The target is a YdcF family protein from Pseudomonadota, possibly a single domain of it, and the binder is a nanobody. Residues are numbered sequentially along each chain, without an antibody numbering scheme.

Target sequence: MAIYLIIFGAAVRADGSASPSLARRVDGAWRYALAQPGAVRFLATGGVGRHGPAEALVMRDLLLARGCDEQLILLETQAGDTLESVVRCERILAGLTDIELVAVCTSGYHQYRCALLLRLLGYRVALPAMPADRPFLGGFTWGRYVAKECLALPYDVLLLLLFKLGRGLRRR

Starting nanobody: DVQLVESGGGLVQPGGSLRLSCAASESILRKYALAWYRQGPGEQRELVAVIDGQGETGYADSVKGRFTISRDNAKNMVYLLMSNLRPEDTAVYYCNRWALMPWGQGTQVTVSS

Structure prediction before any mutation:
Amino acid sequence: MAIYLIIFGAAVRADGSASPSLARRVDGAWRYALAQPGAVRFLATGGVGRHGPAEALVMRDLLLARGCDEQLILLETQAGDTLESVVRCERILAGLTDIELVAVCTSGYHQYRCALLLRLLGYRVALPAMPADRPFLGGFTWGRYVAKECLALPYDVLLLLLFKLGRGLRRR
Amino acid sequence: DVQLVESGGGLVQPGGSLRLSCAASESILRKYALAWYRQGPGEQRELVAVIDGQGETGYADSVKGRFTISRDNAKNMVYLLMSNLRPEDTAVYYCNRWALMPWGQGTQVTVSS
């Protein structure tokens, strides 16, 4: 049994390097993982945003630089938004038999939406403490991101429920 | 297969010190996060200390301030310096790449008066 740390992507800079937000997400996931007494795996999720490469690949490289063995890292490299990340990660996780729980590794303002979506898909979810974003974003930008999450949450929940219903109707 | 060989265990009095050693190849030491684990009688294995690829360290709460993990790249060694040892530190100690199995034979540390 293992804890699966899902790391949600954030911006990649024009030169292909991680934005500070992306780096903080990986750093928070790494520190949480080092504190776990048992088996740990990573699932990095995020496709190509404004700049390539895919966010998941940048996160993998950050984990490798910390000394993570690459066999501990699963990749989801196609998602363009949070709901797509959750759905695509669920497909990867559904093939696994050793999941103890899923830890949501993303910016704090974003954690609750991701966690709710994963709980609706049936996973036991942990919310690790993550590096603060507000000091780096400023209060106005941080507040905009919180407001955006509040609006996105009910929309994504509706879409996820419709997705689950549609999958159930097509299932054979 | 990657070989990690633990040594340096033994019998020590309470309050004493002991240094455990883990020999590994240069490529392993520079590339991977490395950890010490221990398993006491009738207990589950627990993480004791970790050193990541950038030299950052972490410790279990039960050993903070008493144990120090370090590495010596010139000697291809990872060390666990254990100070102020207590009877509850009695265990088999294992070195491995962080979060990977299987483990080696380990090295026994016994703390008794």

The site on the target includes helical residues such as Trp30, Arg31, Leu34, Arg66 and Leu72, the strand residues Val40 and Phe42, and loops carrying Gln36 to Ala39, Gly67 and Asp69. Every structure and change in binding described here is computed, and none has been checked by measurement. Substitutions are always in the nanobody, and each variant is compared with the parent, the best design up to that point.

How would you characterise the impact of D52L on the bound state? The bound state is predicted to be strongly destabilised. In the parent, Asp52 of CDR2 lies against the target's Trp30 and Arg66, hydrogen bonding to the first and forming a salt bridge with the second. Leucine is similar in size but can make neither polar interaction, which may be why the variant finds no reliable binding pose.

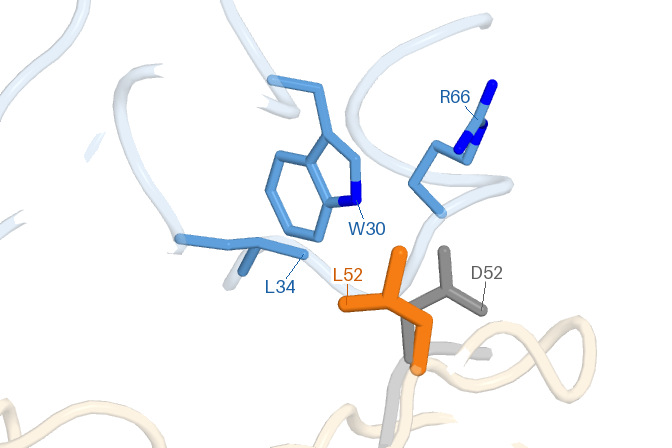
D52L laid onto the parent's pose near Trp30, Leu34 and Arg66, with the old side chain gray, the new one orange and target residues blue. The close-ups each come from a single predicted structure, whose polar contacts are dashed; only those that persist from model to model count as bonds in the text.

Say we engineered W98L into the binder: gain, loss, or no real change in binding? No real change is predicted. Trp98 of CDR3 covers a hydrophobic patch formed by the target's Trp30, Ala33, Leu34, Val40, Phe42 and Leu72. Leucine still reaches Trp30, Leu34 and Leu72, while the binder's Ala99 picks up the target's Ala39 and its Leu100 leaves Gln71. A smaller hydrophobic group appears sufficient, but with no gain, tryptophan stays.

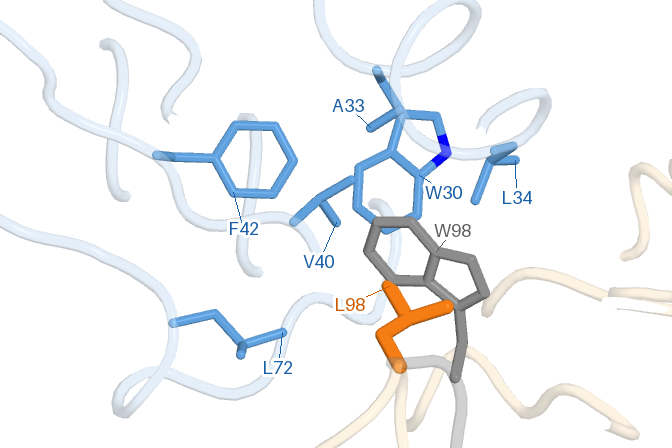
W98L beside the target's Trp30, Ala33, Leu34, Val40, Phe42 and Leu72.

Does A99L+L100F improve binding to the target? No, it is predicted to be roughly neutral. Leu99 extends alanine's contact with the target's Leu72 to Ala39 and Val40. However, Phe100 only grazes the target's Asp69, where leucine rested against both Asp69 and Gln71, and the binder's Trp98 loses Leu72. These CDR3 gains and losses may cancel.

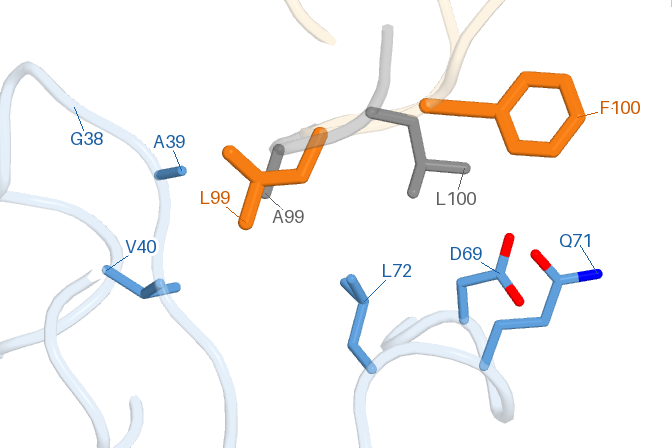
A99L+L100F near the target's Ala39, Val40, Asp69, Gln71 and Leu72.

What does Q54Y+L100M do to the bound state? The model finds it stabilised, and this variant becomes the parent. In CDR2, Tyr54 gives up glutamine's hydrogen bond to the target's Arg66 but lies against both Arg66 and Ala65. In CDR3, flexible Met100 keeps the target's Asp69 and trades Gln71 for hydrophobic Leu72. Better nonpolar packing is a plausible cause, though neither substitution can be credited alone.

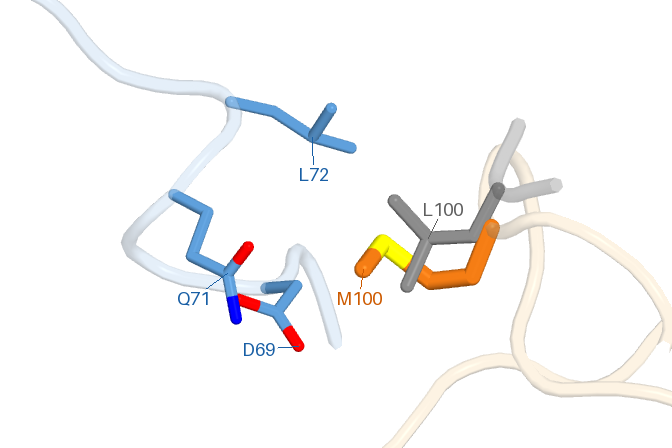
L100M beside the target's Asp69, Gln71 and Leu72.

Suppose we put D52S+Y54R into this parent: gain, loss, or no real change? A large loss is predicted. Ser52 still touches the target's Trp30 but lacks aspartate's hydrogen bond to it and the salt bridge to Arg66. Arg54 loses Ala65 and brings a positive charge next to Arg66. The binder's Glu56 gains a hydrogen bond to Trp30, but that seems poor compensation for replacing attraction with repulsion.

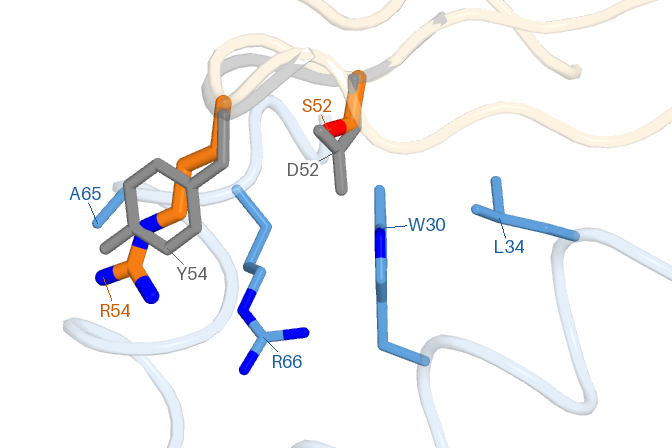
D52S+Y54R near the target's Trp30, Leu34, Ala65 and Arg66.

Does G58N improve binding? Yes, by prediction, and Asn58 is carried forward. Glycine at this CDR2 position has no side chain and makes no lasting contact, whereas asparagine reaches the target's Leu34. As the only substitution, it takes the credit, probably by covering a helix surface that glycine cannot reach.

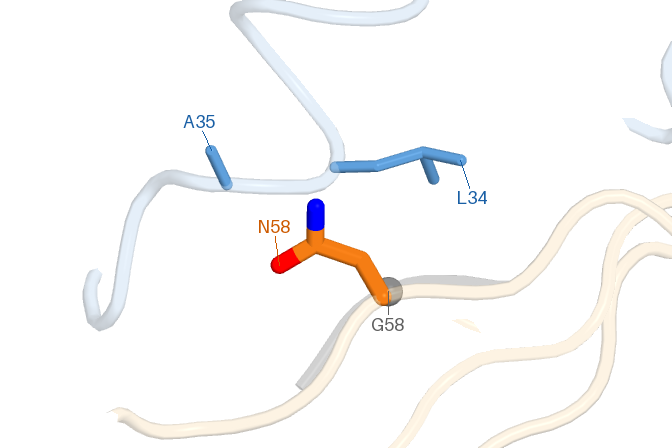
G58N beside the target's Leu34 and Ala35.

How does the bound state respond to D52S+Y54H? It is predicted to be destabilised. Ser52 again keeps only its packing against the target's Trp30, to which the binder's Glu56 again hydrogen bonds. His54 rests on the target's Arg66 and hydrogen bonds to the backbone of Ala65. The loss is milder than with Arg54, perhaps because histidine is mostly uncharged, although the parents also differ.

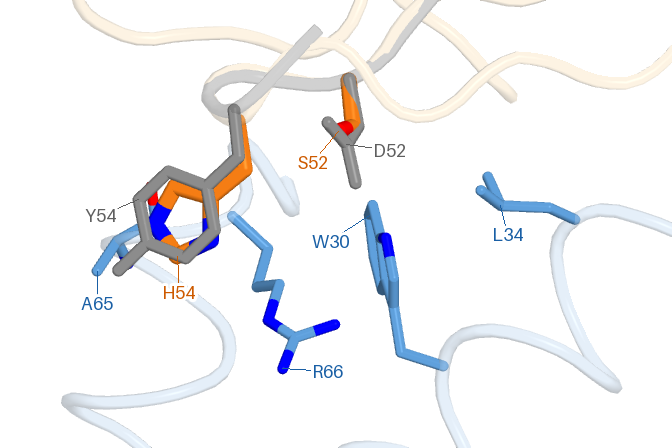
D52S+Y54H near the target's Trp30, Leu34, Ala65 and Arg66.

Say we introduced D52Y+G53W: would binding rise, fall or hold? It is predicted to fall steeply, and no dependable pose emerges. The parent uses Asp52 to engage the target's Trp30 and Arg66, and the backbone of Gly53 to hydrogen bond with the backbone of Arg66. The variant removes the charge and adds bulky rings side by side, so lost pairing, crowding or both could be responsible.

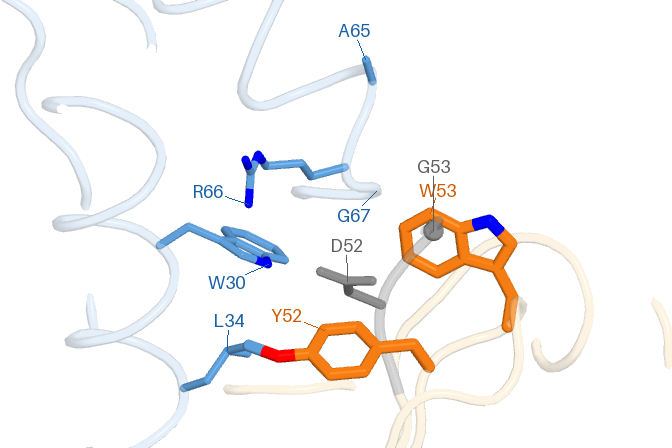
D52Y+G53W near the target's Trp30, Leu34, Ala65, Arg66 and Gly67.

Does E56L+N58F strengthen binding? No, the prediction is about level. In this parent, Glu56 of CDR2 forms salt bridges with the target's Arg31 and Arg66. Leu56 replaces them with packing against Arg31 and Leu34, while Phe58 keeps Leu34 and adds Ala35. Nonpolar contact may make up for the missing charge, but the parent is retained.

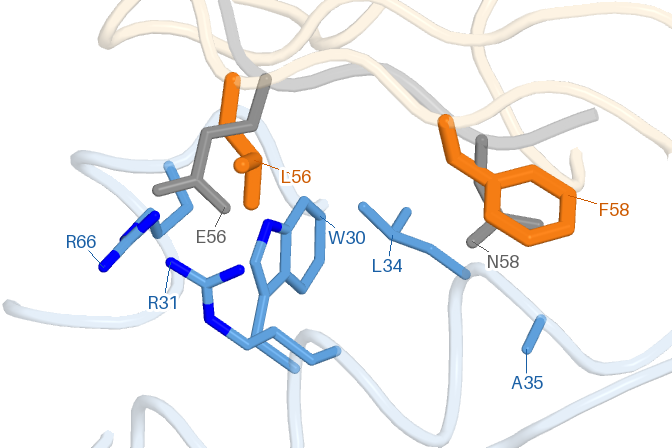
E56L+N58F near the target's Arg31, Leu34, Ala35 and Arg66.

How would you describe the effect of G53L+A99R on the bound state? It is computed to be stabilised, giving a new parent. Leu53 preserves the backbone hydrogen bond to the target's Arg66 and adds packing against Arg66 and Gly67. Where Ala99 only brushed the target's Leu72, Arg99 lies against Leu72 and Gly38 and hydrogen bonds to the backbone of Gln36, Pro37 and Gly38. Arginine's long reach and hydrogen bond donors suit such a loop. The binder's Glu56 also settles against Arg31, and the benefit cannot be assigned to either substitution alone.

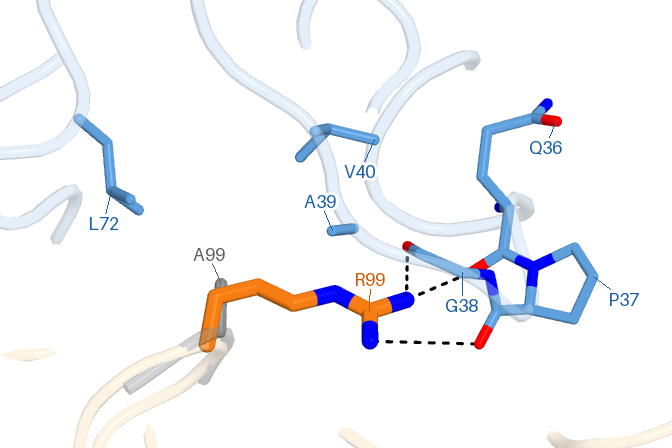
A99R beside the target's loop from Gln36 to Ala39, with Val40 and Leu72.

If we build in Y32W+R99Q, is the result a gain, a loss or neither? Neither, according to the model. In CDR1, Trp32 keeps tyrosine's packing against the target's Asp69 and adds a hydrogen bond to it. Gln99 bonds to the target's backbone at Gly38 and Val40, giving up Gln36 and Pro37, and touches Ala39, Val40 and Leu72. One set of contacts seems to stand in for another, and the parent stays.

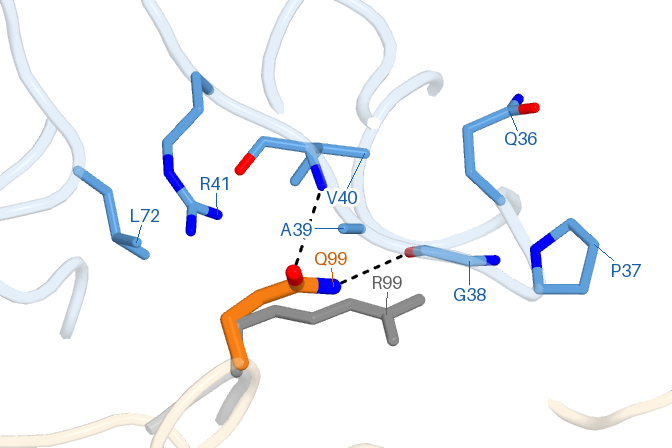
R99Q beside the target's Gln36, Pro37, Gly38, Ala39, Val40 and Leu72.

Does A33P+R97H improve binding to the target? No, predicted binding is much worse, with no convincing pose. The binder's Ala33, in CDR1, normally nestles against the target's Trp30 and Gly67 and shares a backbone hydrogen bond with Gly67. Arg97 of CDR3 forms a salt bridge with the target's Asp69. Proline has no backbone NH and restricts the loop, while histidine is shorter than arginine and usually neutral. Either could explain the loss.

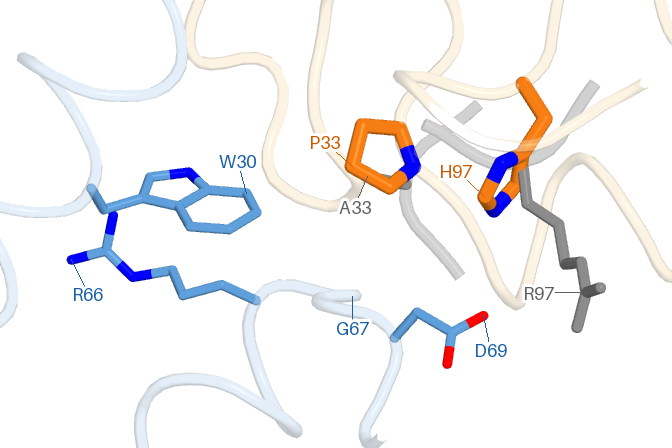
A33P+R97H near the target's Trp30, Arg66, Gly67 and Asp69.

What is the impact of Y32S+R99M on the bound state? It is predicted to be essentially unaltered. Ser32 loses tyrosine's contact with the target's Asp69 and only skims Gly67. Met99 cannot make arginine's hydrogen bonds to the loop, but lies against the target's Gly38, Ala39, Val40 and Leu72. This suggests that the ring at 32 is dispensable and that packing can serve at 99.

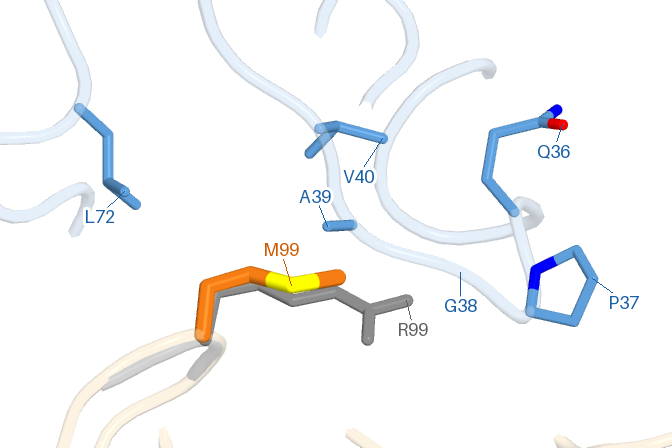
R99M beside the target's loop from Gln36 to Ala39, with Val40 and Leu72.

Say we engineered Y54Q+E56W into the parent: gain, loss, or no real change? The model shows no real change. Gln54 regains its hydrogen bond to the target's Arg66 but leaves Ala65. Trp56 exchanges glutamate's salt bridges for packing against the target's Arg31 and Leu34, and the binder's Arg99 slips off Leu72. As with Leu56, hydrophobic contact seems a workable alternative to charge.

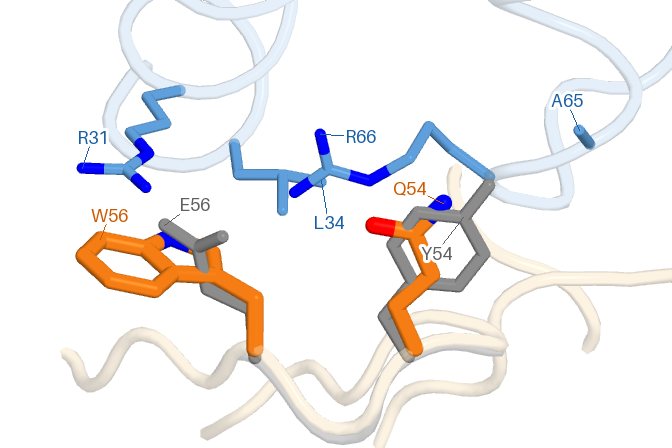
Y54Q+E56W near the target's Arg31, Leu34, Ala65 and Arg66.

Does D52E+Y54R help binding? No, it is predicted to make binding far worse. Glu52 retains aspartate's hydrogen bond to the target's Trp30 and its salt bridge to Arg66, but Arg54 loses tyrosine's packing and sets like charge beside Arg66. The binder's Glu56 loses its own bridge to Arg66 and its packing on Arg31. Its Asn58 leaves the target's Ala35, which it touches in this parent, although Arg99 gains a bond to the backbone of the target's Ala33. Repulsion is a likely cause, but the longer acid may also displace CDR2.

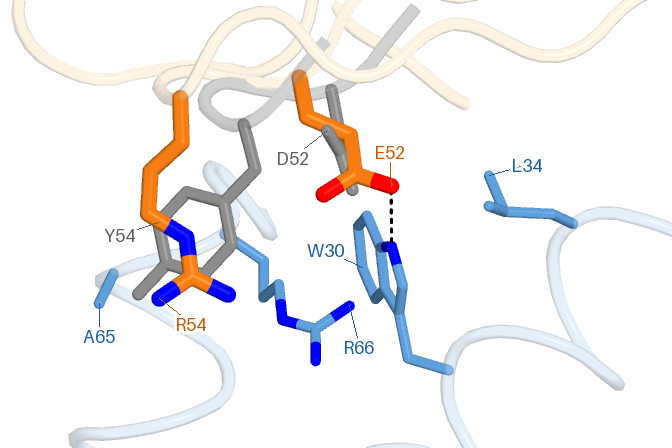
D52E+Y54R near the target's Trp30, Leu34, Ala65 and Arg66.

How would you characterise the impact of D52V+E56D on the bound state? It is predicted to be greatly destabilised. Val52 touches the target's Trp30 and Leu34 without any polar bond, and the shorter Asp56 makes no stable contact, so neither position pairs with a target arginine. The binder's Ala33 also loses Trp30, Asn58 loses Ala35, and Arg99 shifts a backbone bond from Pro37 to the target's Ala33. The lost charge pairing probably unsettles the wider interface.

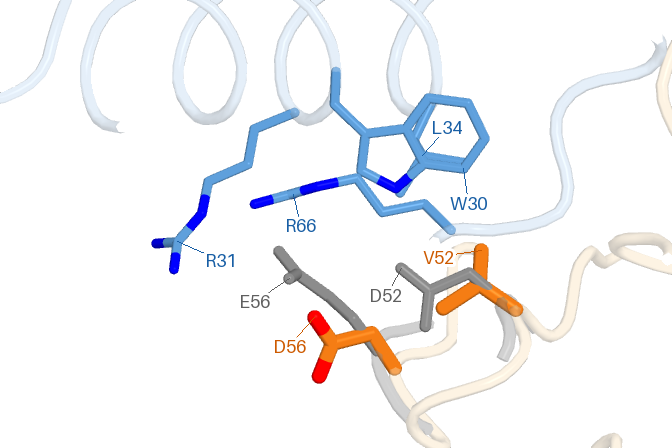
D52V+E56D near the target's Trp30, Arg31, Leu34 and Arg66.

Suppose we make D52N alone: gain, loss, or no real change? A large loss is computed. Asparagine has nearly the shape of aspartate without its charge, yet it keeps only the packing against the target's Trp30, losing the hydrogen bond and the salt bridge to Arg66. The binder's Glu56 also loses its bridge to Arg66 and sits near the target's like-charged Asp27. This is the clearest sign that position 52 needs a carboxylate.

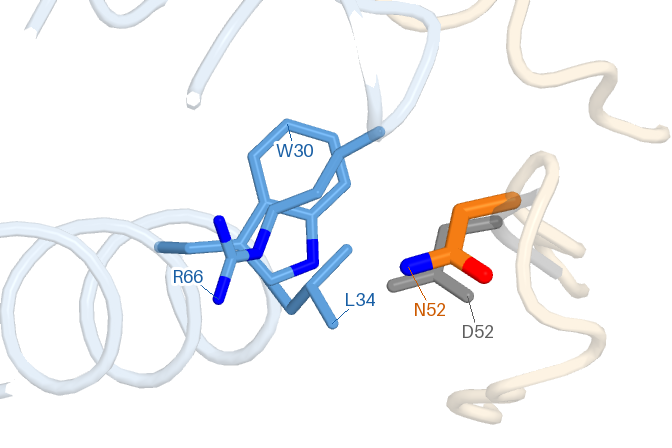
D52N beside the target's Trp30, Leu34 and Arg66.

Does Y54F improve binding to the target? No, it is predicted to be roughly neutral. Phenylalanine lies against the target's Ala65 and Arg66 just as tyrosine does, so the hydroxyl appears to add little. Tyr54 stays.

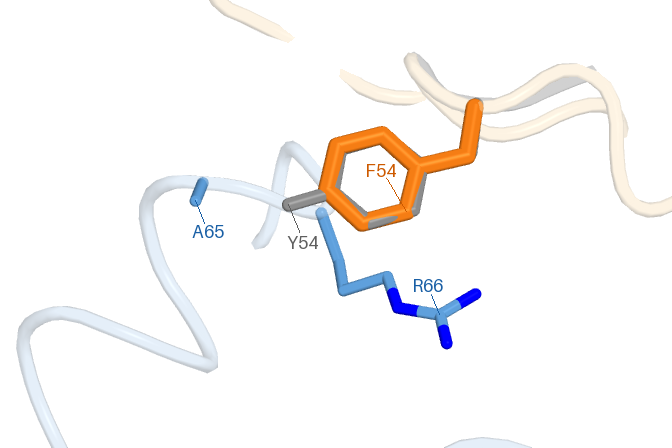
Y54F beside the target's Ala65 and Arg66.

The best design overall carries G53L+Q54Y+G58N+A99R+L100M. It is predicted to bind far better than the starting nanobody, with a confidently modelled interface.

Final nanobody: DVQLVESGGGLVQPGGSLRLSCAASESILRKYALAWYRQGPGEQRELVAVIDLYGETNYADSVKGRFTISRDNAKNMVYLLMSNLRPEDTAVYYCNRWRMMPWGQGTQVTVSS

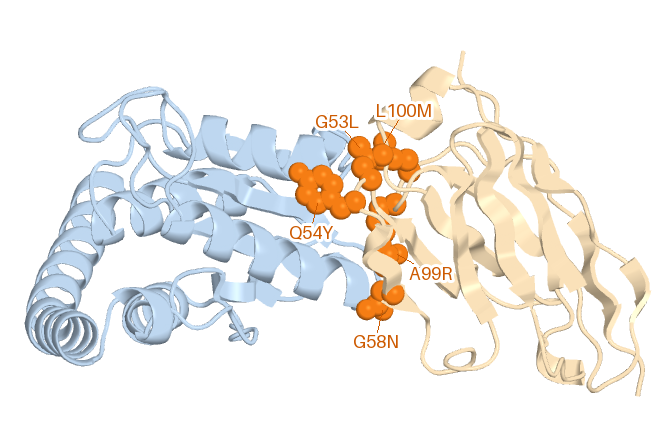
The whole final complex, with the target pale blue, the binder pale orange and side chains that differ from the start as orange spheres.

For this target, the predictions favour above all an aspartate at binder position 52, hydrogen bonded to the target's Trp30 and paired with Arg66. Every variant that replaces it fares worse. They also favour keeping the binder's Ala33 against Gly67 and Arg97 opposite Asp69, although these are tested only together. A hydrophobic side chain at 98, tryptophan or leucine, suits the patch around the target's Trp30, Leu34 and Leu72.

Around that core, the models favour extending contact, with asparagine at 58 reaching the target's Leu34, leucine at 53 and an aromatic ring at 54 against Arg66, and methionine at 100 against Leu72. Position 99 accepts long side chains, polar or nonpolar, along the target's Gly38 loop. Position 56 takes glutamate or a sizeable hydrophobic residue, and 32 appears tolerant. The changes to avoid are losing the charge at 52 and, on the evidence of paired substitutions, placing arginine at 54 beside the target's Arg66 or bulky rings at both 52 and 53.